# Reading the interface between a minibinder and YifE

The target is the UPF0438 protein YifE from Litoribrevibacter, or possibly one domain of it.

Target sequence: MDKNSFLSGRTFYDVQHFPNGFSREGVFSIRESELLSDCGHTISQLNSGSVEPQNPDQEKMLEFLQGKRDPETDLERIWSKYQTHLNKQYIAMRTMYTETGSSHQESDSSDF

Starting minibinder, 63 residues: GIELSERQFKLIKEIYQDIKSMKKYGQFNYFMVFKFILKIKFGLNDLSNKEVQELLERFKELQ

The site centers on a helical stretch of YifE from Gln83 to Arg94, together with Asn47 and the segment from Phe64 to Asp70. The binder meets it with three helices and the loop joining the first two.

Every structure here, and every reported rise or fall in binding, is a computational estimate rather than a measurement. Each design carries one or two mutations, always in the binder, and is compared with its parent, the best design so far: the incumbent.

## The binder's loop and its flanking helices

Does tyrosine in place of Gln27 undermine what the starting binder does well?

Prediction: Yes, severely. The loop glutamine makes a backbone hydrogen bond to target Gln83. With tyrosine, the binder cannot be placed reliably, so contacts offer no explanation.

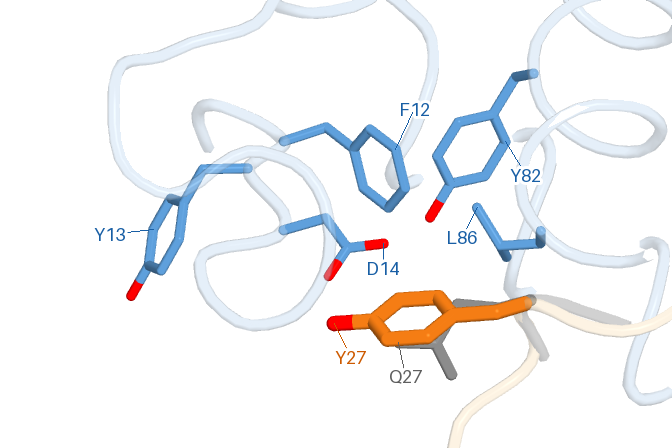
Tyrosine in place of Gln27, with the old side chain gray, the new one orange, and target residues including Phe12 and Tyr82 blue. Each close-up shows one of several predicted models, with close polar atoms joined by dashes; a bond that most other predictions lack is treated as absent in the text.

Does a design with glutamate in place of Leu11 and tyrosine in place of Gln53 hold YifE more tightly?

Prediction: Seemingly not; its grip loosens. In helix 1, Leu11 grazes target Arg94, while glutamate finds no lasting partner. In helix 3, tyrosine gives up Gln53's hydrogen bond to the backbone of target Gln66. Either mutation could be responsible.

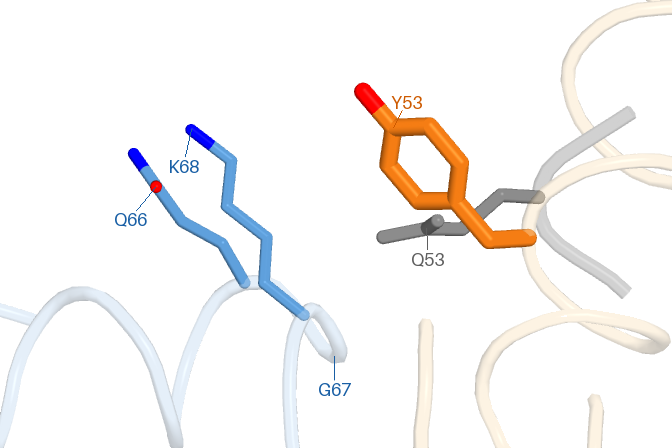
Tyrosine in place of Gln53, beside target Gln66, Gly67 and Lys68.

Would glutamate in place of Lys24 and phenylalanine in place of Val33 disrupt binding?

Prediction: No, they enhance it, and both carry forward. Loop residue Lys24 has no stable contact, whereas glutamate hydrogen-bonds to target Gln16 and rests against His17. In helix 2, Val33 meets target Asn87, while phenylalanine reaches Tyr90. The polar link and the aromatic pairing may each help.

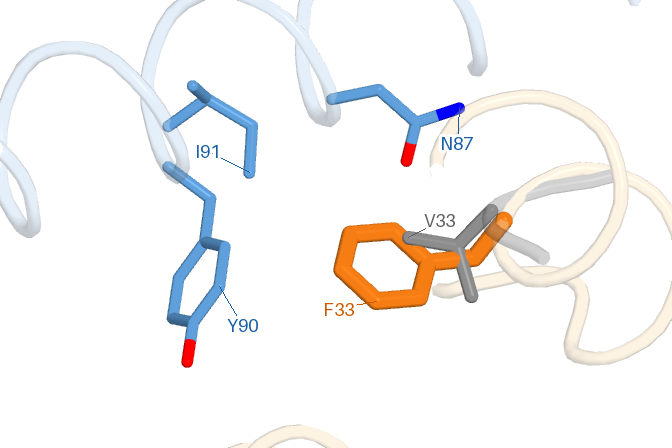
Phenylalanine in place of Val33, with target Asn87, Tyr90 and Ile91.

Suppose the loop has isoleucine in place of Phe28. What happens to binding?

Prediction: Binding increases greatly, making this the incumbent. Both residues touch target Leu86 and make a backbone hydrogen bond to Asn47. Nearby, however, binder Tyr25 now engages target His17, Leu86 and the backbone of Tyr90. The smaller, branched side chain may let the loop settle more snugly.

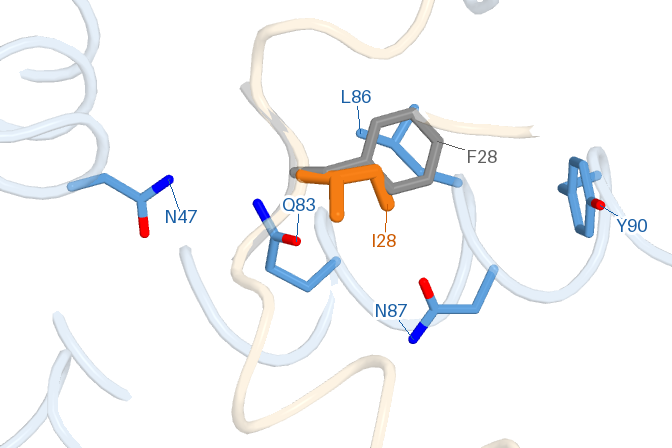
Isoleucine in place of Phe28, near target Asn47, Leu86 and Tyr90.

## Helix 2 and its neighbors

Do valine in place of Ile19 and threonine in place of Phe36 undermine the incumbent?

Prediction: Yes, badly. In helix 1, valine preserves Ile19's contact with target Tyr90. In helix 2, Phe36 spans target Asn87, Lys88 and Ile91, but threonine misses Lys88. Binder Asp18 also loses its hydrogen bond to target Tyr90. Both mutations remove nonpolar surface, a plausible cost.

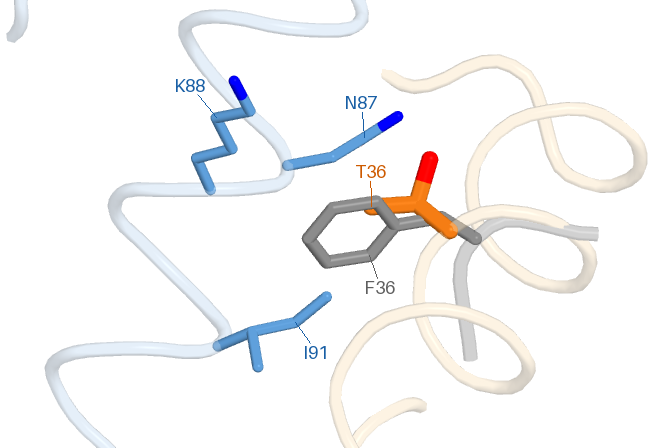
Threonine in place of Phe36, facing target Asn87, Lys88 and Ile91.

Does the binder hold on more tightly with tyrosine in place of Gln27 and leucine in place of Phe31?

Prediction: Seemingly not; its grip loosens sharply. Tyrosine adds contacts with target Asp14 and Ser44 but drops a backbone hydrogen bond to Asn47. In helix 2, leucine only skims target Gly67, where Phe31 rests. This pairing alone cannot apportion the loss.

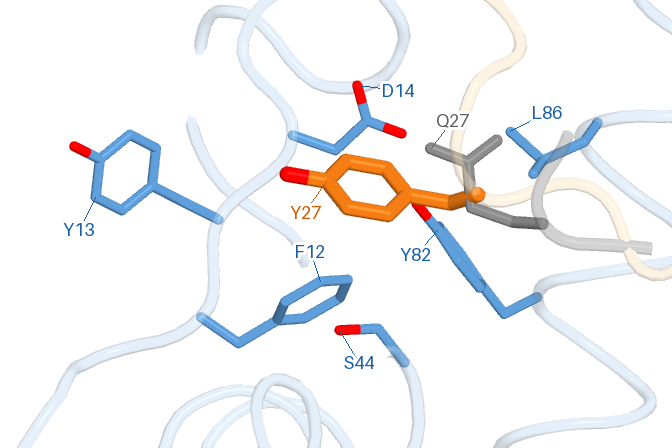
Tyrosine in place of Gln27, among target Phe12, Asp14, Ser44 and Tyr82.

Would leucine in place of Phe31 disrupt binding on its own?

Prediction: Yes, binding weakens, though less than with the pair. Close contact with target Gly67 again fades, and binder Asn49 loses its hydrogen bond to target Asp70. Glycine leaves the backbone exposed, and a flat ring probably covers it better than a branched chain.

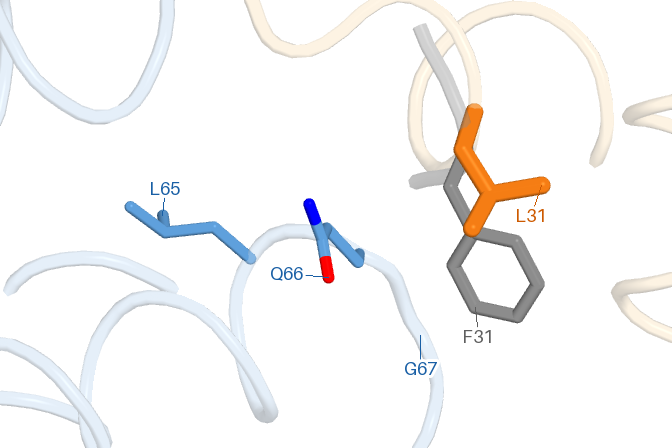
Leucine in place of Phe31, alongside target Leu65, Gln66 and Gly67.

What happens to binding with glutamine in place of Met22 and valine in place of Phe36?

Prediction: Binding falls steeply. Loop residue Met22 lies against target Tyr90 and Met93, while polar glutamine just brushes Tyr90. Of Phe36's target partners, valine retains only Asn87. Thinner hydrophobic coverage at either position could account for the drop.

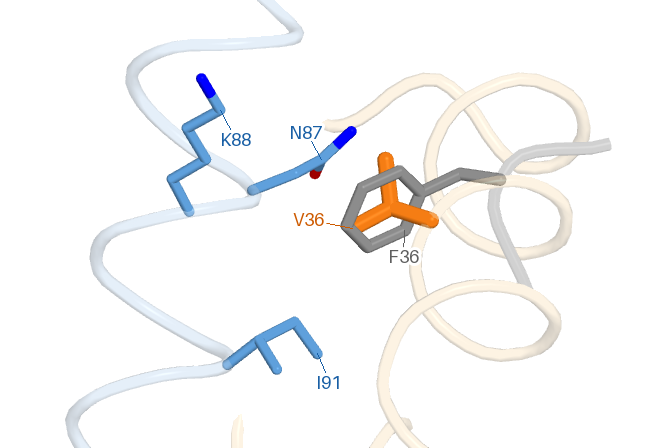
Valine in place of Phe36, with target Asn87, Lys88 and Ile91.

Does tryptophan in place of Phe36 undermine the incumbent's fit?

Prediction: Yes, greatly. Tryptophan meets the same target residues as phenylalanine, yet binder Tyr25 and Ile28 lose hydrogen bonds to target Tyr90 and Asn47, respectively. The bulkier ring may be accommodated at the loop's expense.

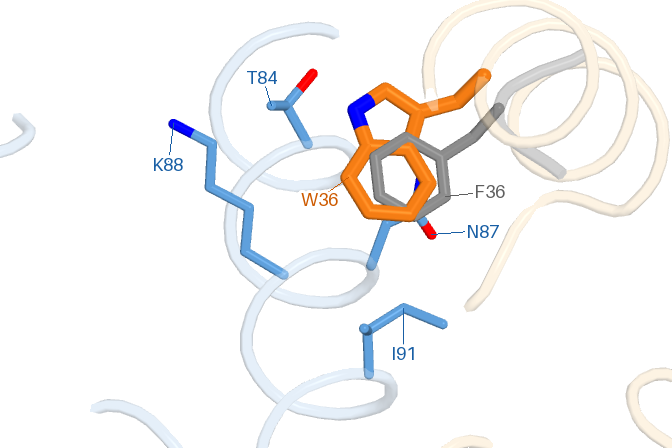
Tryptophan in place of Phe36, near target Thr84, Asn87, Lys88 and Ile91.

Does tyrosine in place of Phe33 give a tighter hold?

Prediction: Seemingly not; the hold is much looser. The ring keeps target Asn87 and Tyr90 and adds Ile91, but binder Ile15 and Asp18 lose touch with Tyr90. The only chemical addition is a hydroxyl, which may disturb how helix 1 closes around that target ring.

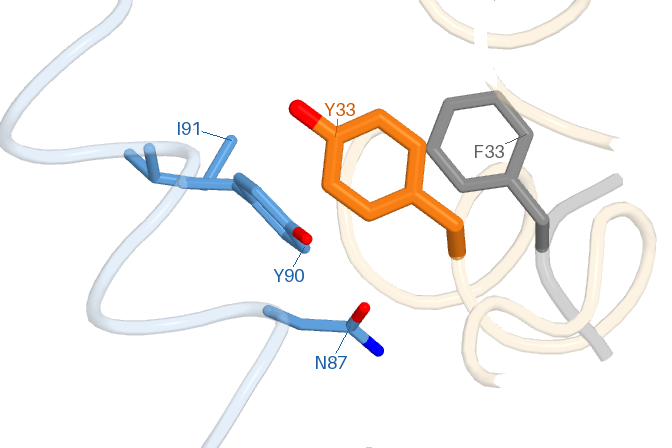
Tyrosine in place of Phe33, beside target Asn87, Tyr90 and Ile91.

Would phenylalanine in place of Tyr25 and histidine in place of Phe36 disrupt binding?

Prediction: Yes, binding suffers. Tyr25 touches target His17, Leu86 and Tyr90 and hydrogen-bonds to the Tyr90 backbone; phenylalanine makes no persistent contact, suggesting the hydroxyl anchors the ring. Histidine hydrogen-bonds to target Asn87 and reaches Thr84, but leaves Lys88 and Ile91. The two effects cannot be separated.

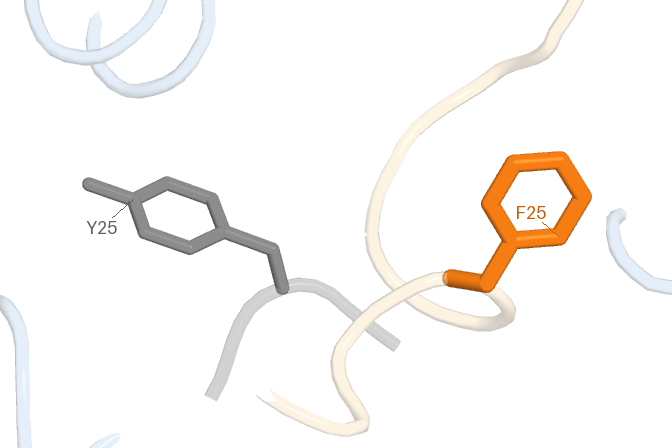
Phenylalanine in place of Tyr25, with the old binder overlaid on the new pose and no target residue close enough to draw.

## The target's Asp70 loop and Lys88 patch

Suppose helix 3 carries tyrosine in place of Asn49. How does binding respond?

Prediction: It decreases sharply. Asn49's hydrogen bond to target Asp70 gives way to contacts with Gly67 and Arg69, while binder Tyr25 loses target His17 and Leu86. A compact polar group seems better suited here than a large ring.

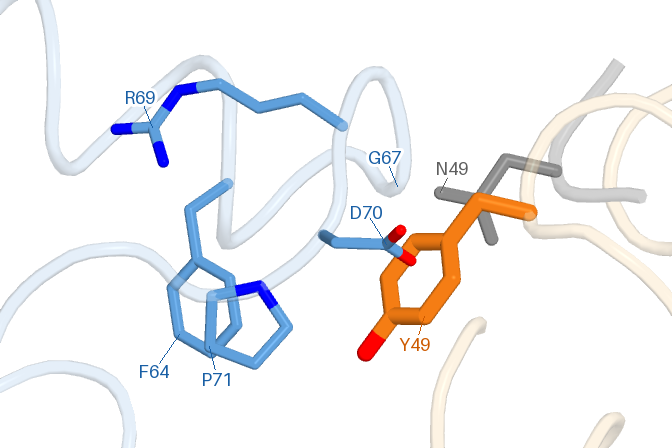
Tyrosine in place of Asn49, near target Gly67, Arg69 and Asp70.

Does arginine in place of Phe36 undermine what already works?

Prediction: Yes, severely. Arginine hydrogen-bonds to target Asn87, but gives up Ile91 and brings a positive charge close to Lys88. Repulsion and lost hydrophobic contact probably outweigh the new bond.

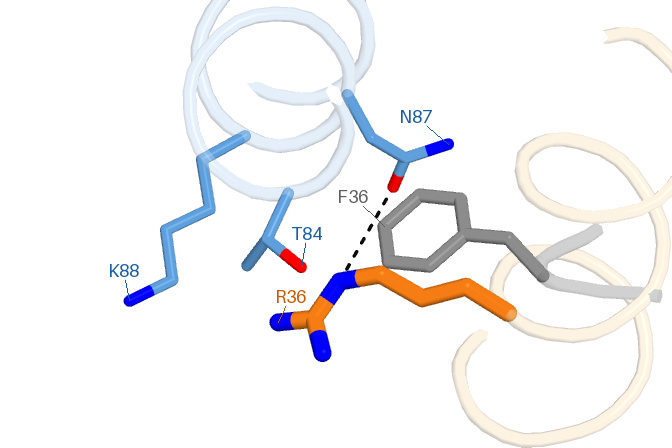
Arginine in place of Phe36, by target Thr84, Asn87 and Lys88, with the old binder overlaid on the new pose.

Do methionine in place of Phe33 and tyrosine in place of Asn49 tighten the grip?

Prediction: Seemingly not; it slackens greatly. Methionine keeps Phe33's target partners, Asn87 and Tyr90, while tyrosine again forfeits the bond to Asp70. The binder shifts, and its Glu24 leaves target Gln16 and His17. Tyr49 is costly alone, so methionine's share is unclear.

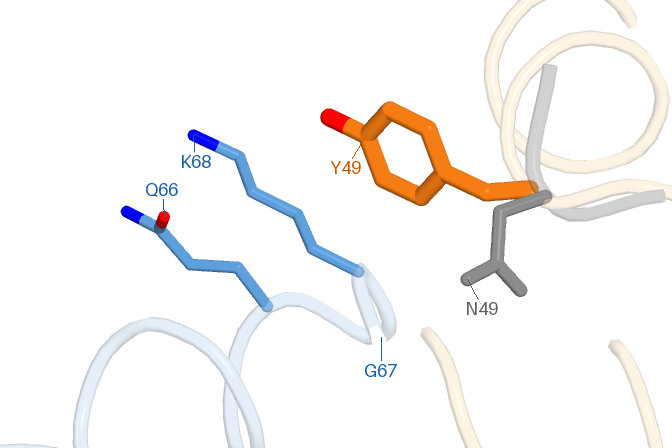
Tyrosine in place of Asn49, by target Gln66, Gly67 and Lys68, with the old binder overlaid on the new pose.

## Along the target helix, from Tyr82 to Tyr90

Would tyrosine in place of Gln27, alone on the current incumbent, disrupt binding?

Prediction: No, it enhances binding and is kept. Like glutamine, tyrosine touches target Phe12 and Tyr82 and makes backbone hydrogen bonds to Asn47 and Gln83, but it also reaches Ser44. The same mutation fares poorly in the starting binder and alongside Leu31, so its benefit apparently depends on the surrounding residues.

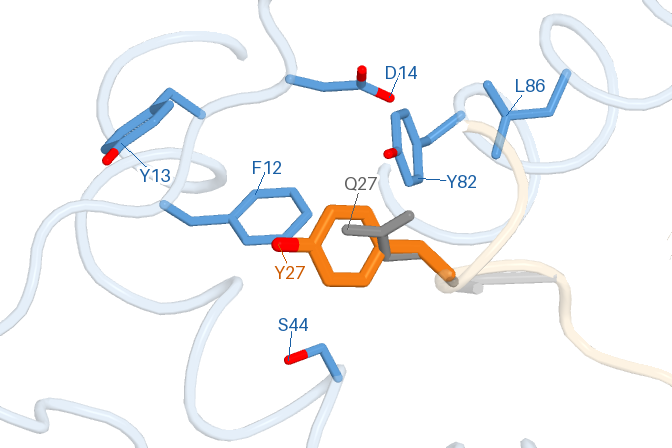
Tyrosine in place of Gln27, with target Phe12, Ser44 and Tyr82.

What happens to binding with just valine in place of Ile19?

Prediction: It drops steeply. Both side chains reach target Tyr90 from helix 1, although binder Tyr25 loses target Leu86. The contacts do not readily explain so large a cost for removing one carbon.

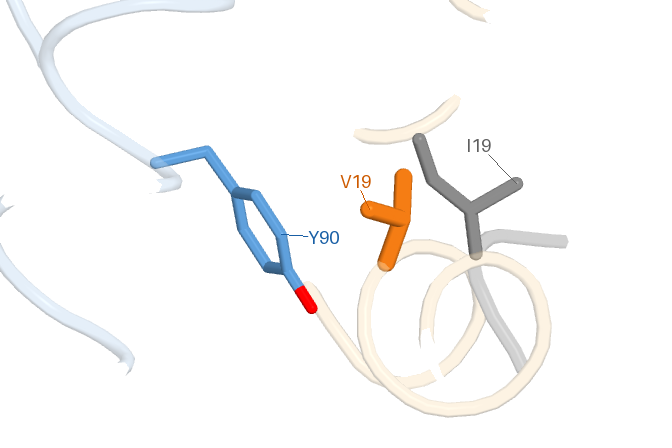
Valine in place of Ile19, next to target Tyr90.

Do isoleucine in place of Phe33 and leucine in place of Gln53 undermine the incumbent?

Prediction: Yes, badly. Isoleucine still meets target Tyr90 and adds Asn87, but leucine's side chain cannot replace Gln53's hydrogen bond to the backbone of target Gln66. Binder Glu24 and Tyr25 also part from target His17. Either mutation may contribute.

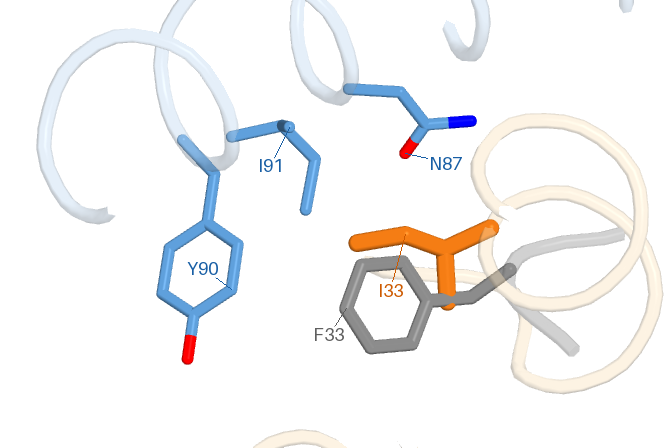
Isoleucine in place of Phe33, facing target Asn87, Tyr90 and Ile91.

Does a design with leucine in place of Met32 cling more tightly?

Prediction: Seemingly not; its grip is far weaker. From helix 2, methionine reaches target Phe64 and Gln83, whereas leucine reaches only Gln83. Both are hydrophobic, so methionine's length and flexibility probably matter.

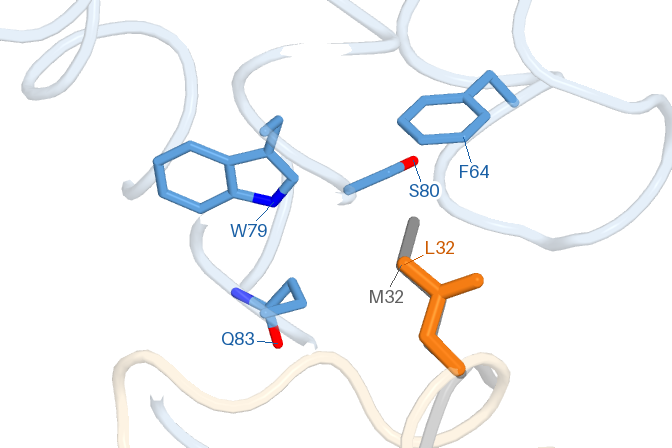
Leucine in place of Met32, among target Phe64, Trp79, Ser80 and Gln83.

Would methionine in place of Ile15 and tyrosine in place of Ile28 disrupt binding?

Prediction: Yes, severely. Ile15 in helix 1 rests on target Tyr90, and Ile28 in the loop on target Leu86. The mutated binder has no dependable placement. Crowding at position 28 would fit the earlier preference for isoleucine over phenylalanine, but neither mutation is isolated.

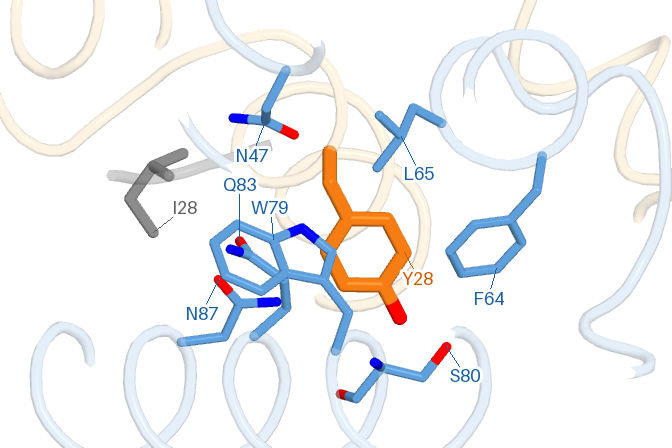
Tyrosine in place of Ile28, overlaid on the earlier design's pose near target Asn47, Phe64 and Gln83.

## What YifE wants from a binder

The best design has glutamate in place of Lys24, tyrosine in place of Gln27, isoleucine in place of Phe28 and phenylalanine in place of Val33. It is predicted to bind far better than the start, with a confidently modelled interface.

Final sequence: GIELSERQFKLIKEIYQDIKSMKEYGYINYFMFFKFILKIKFGLNDLSNKEVQELLERFKELQ

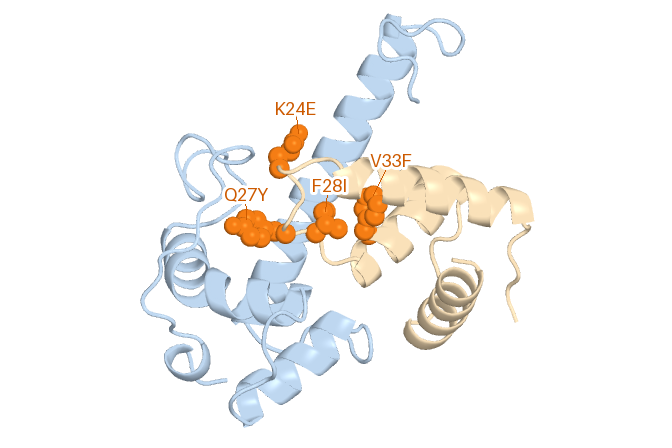
The final complex, with the target pale blue, the binder pale orange, and side chains that differ from the start as orange spheres.

The predictions favor a hydrophobic collar around target Tyr90, built from binder Ile15, Ile19, Met22 and Phe33. Binder Asp18 and Tyr25 add hydrogen bonds to that residue, and Asp18 forms a salt bridge with target Arg94.

In the binder's loop, they favor compact Ile28 against target Leu86, binder Glu24 beside target Gln16 and His17, and, in that setting, an aromatic residue at binder position 27. Binder residues 27 to 29 supply hydrogen bonds to target Asn47 and Gln83.

Elsewhere, the preferred binder has phenylalanines at 31 and 36 covering target Gly67 and the Asn87, Lys88 and Ile91 patch, with methionine at 32 reaching target Phe64. Amides at 49 and 53 bond to target Asp70 and the Gln66 backbone.

The predictions discourage shortening binder Ile19, leucine at 31 or 32, tyrosine at 33 or 49, and extra bulk or positive charge at 36. Even a conservative mutation needs judging across the whole interface, since it can keep its own contacts while its neighbors lose theirs.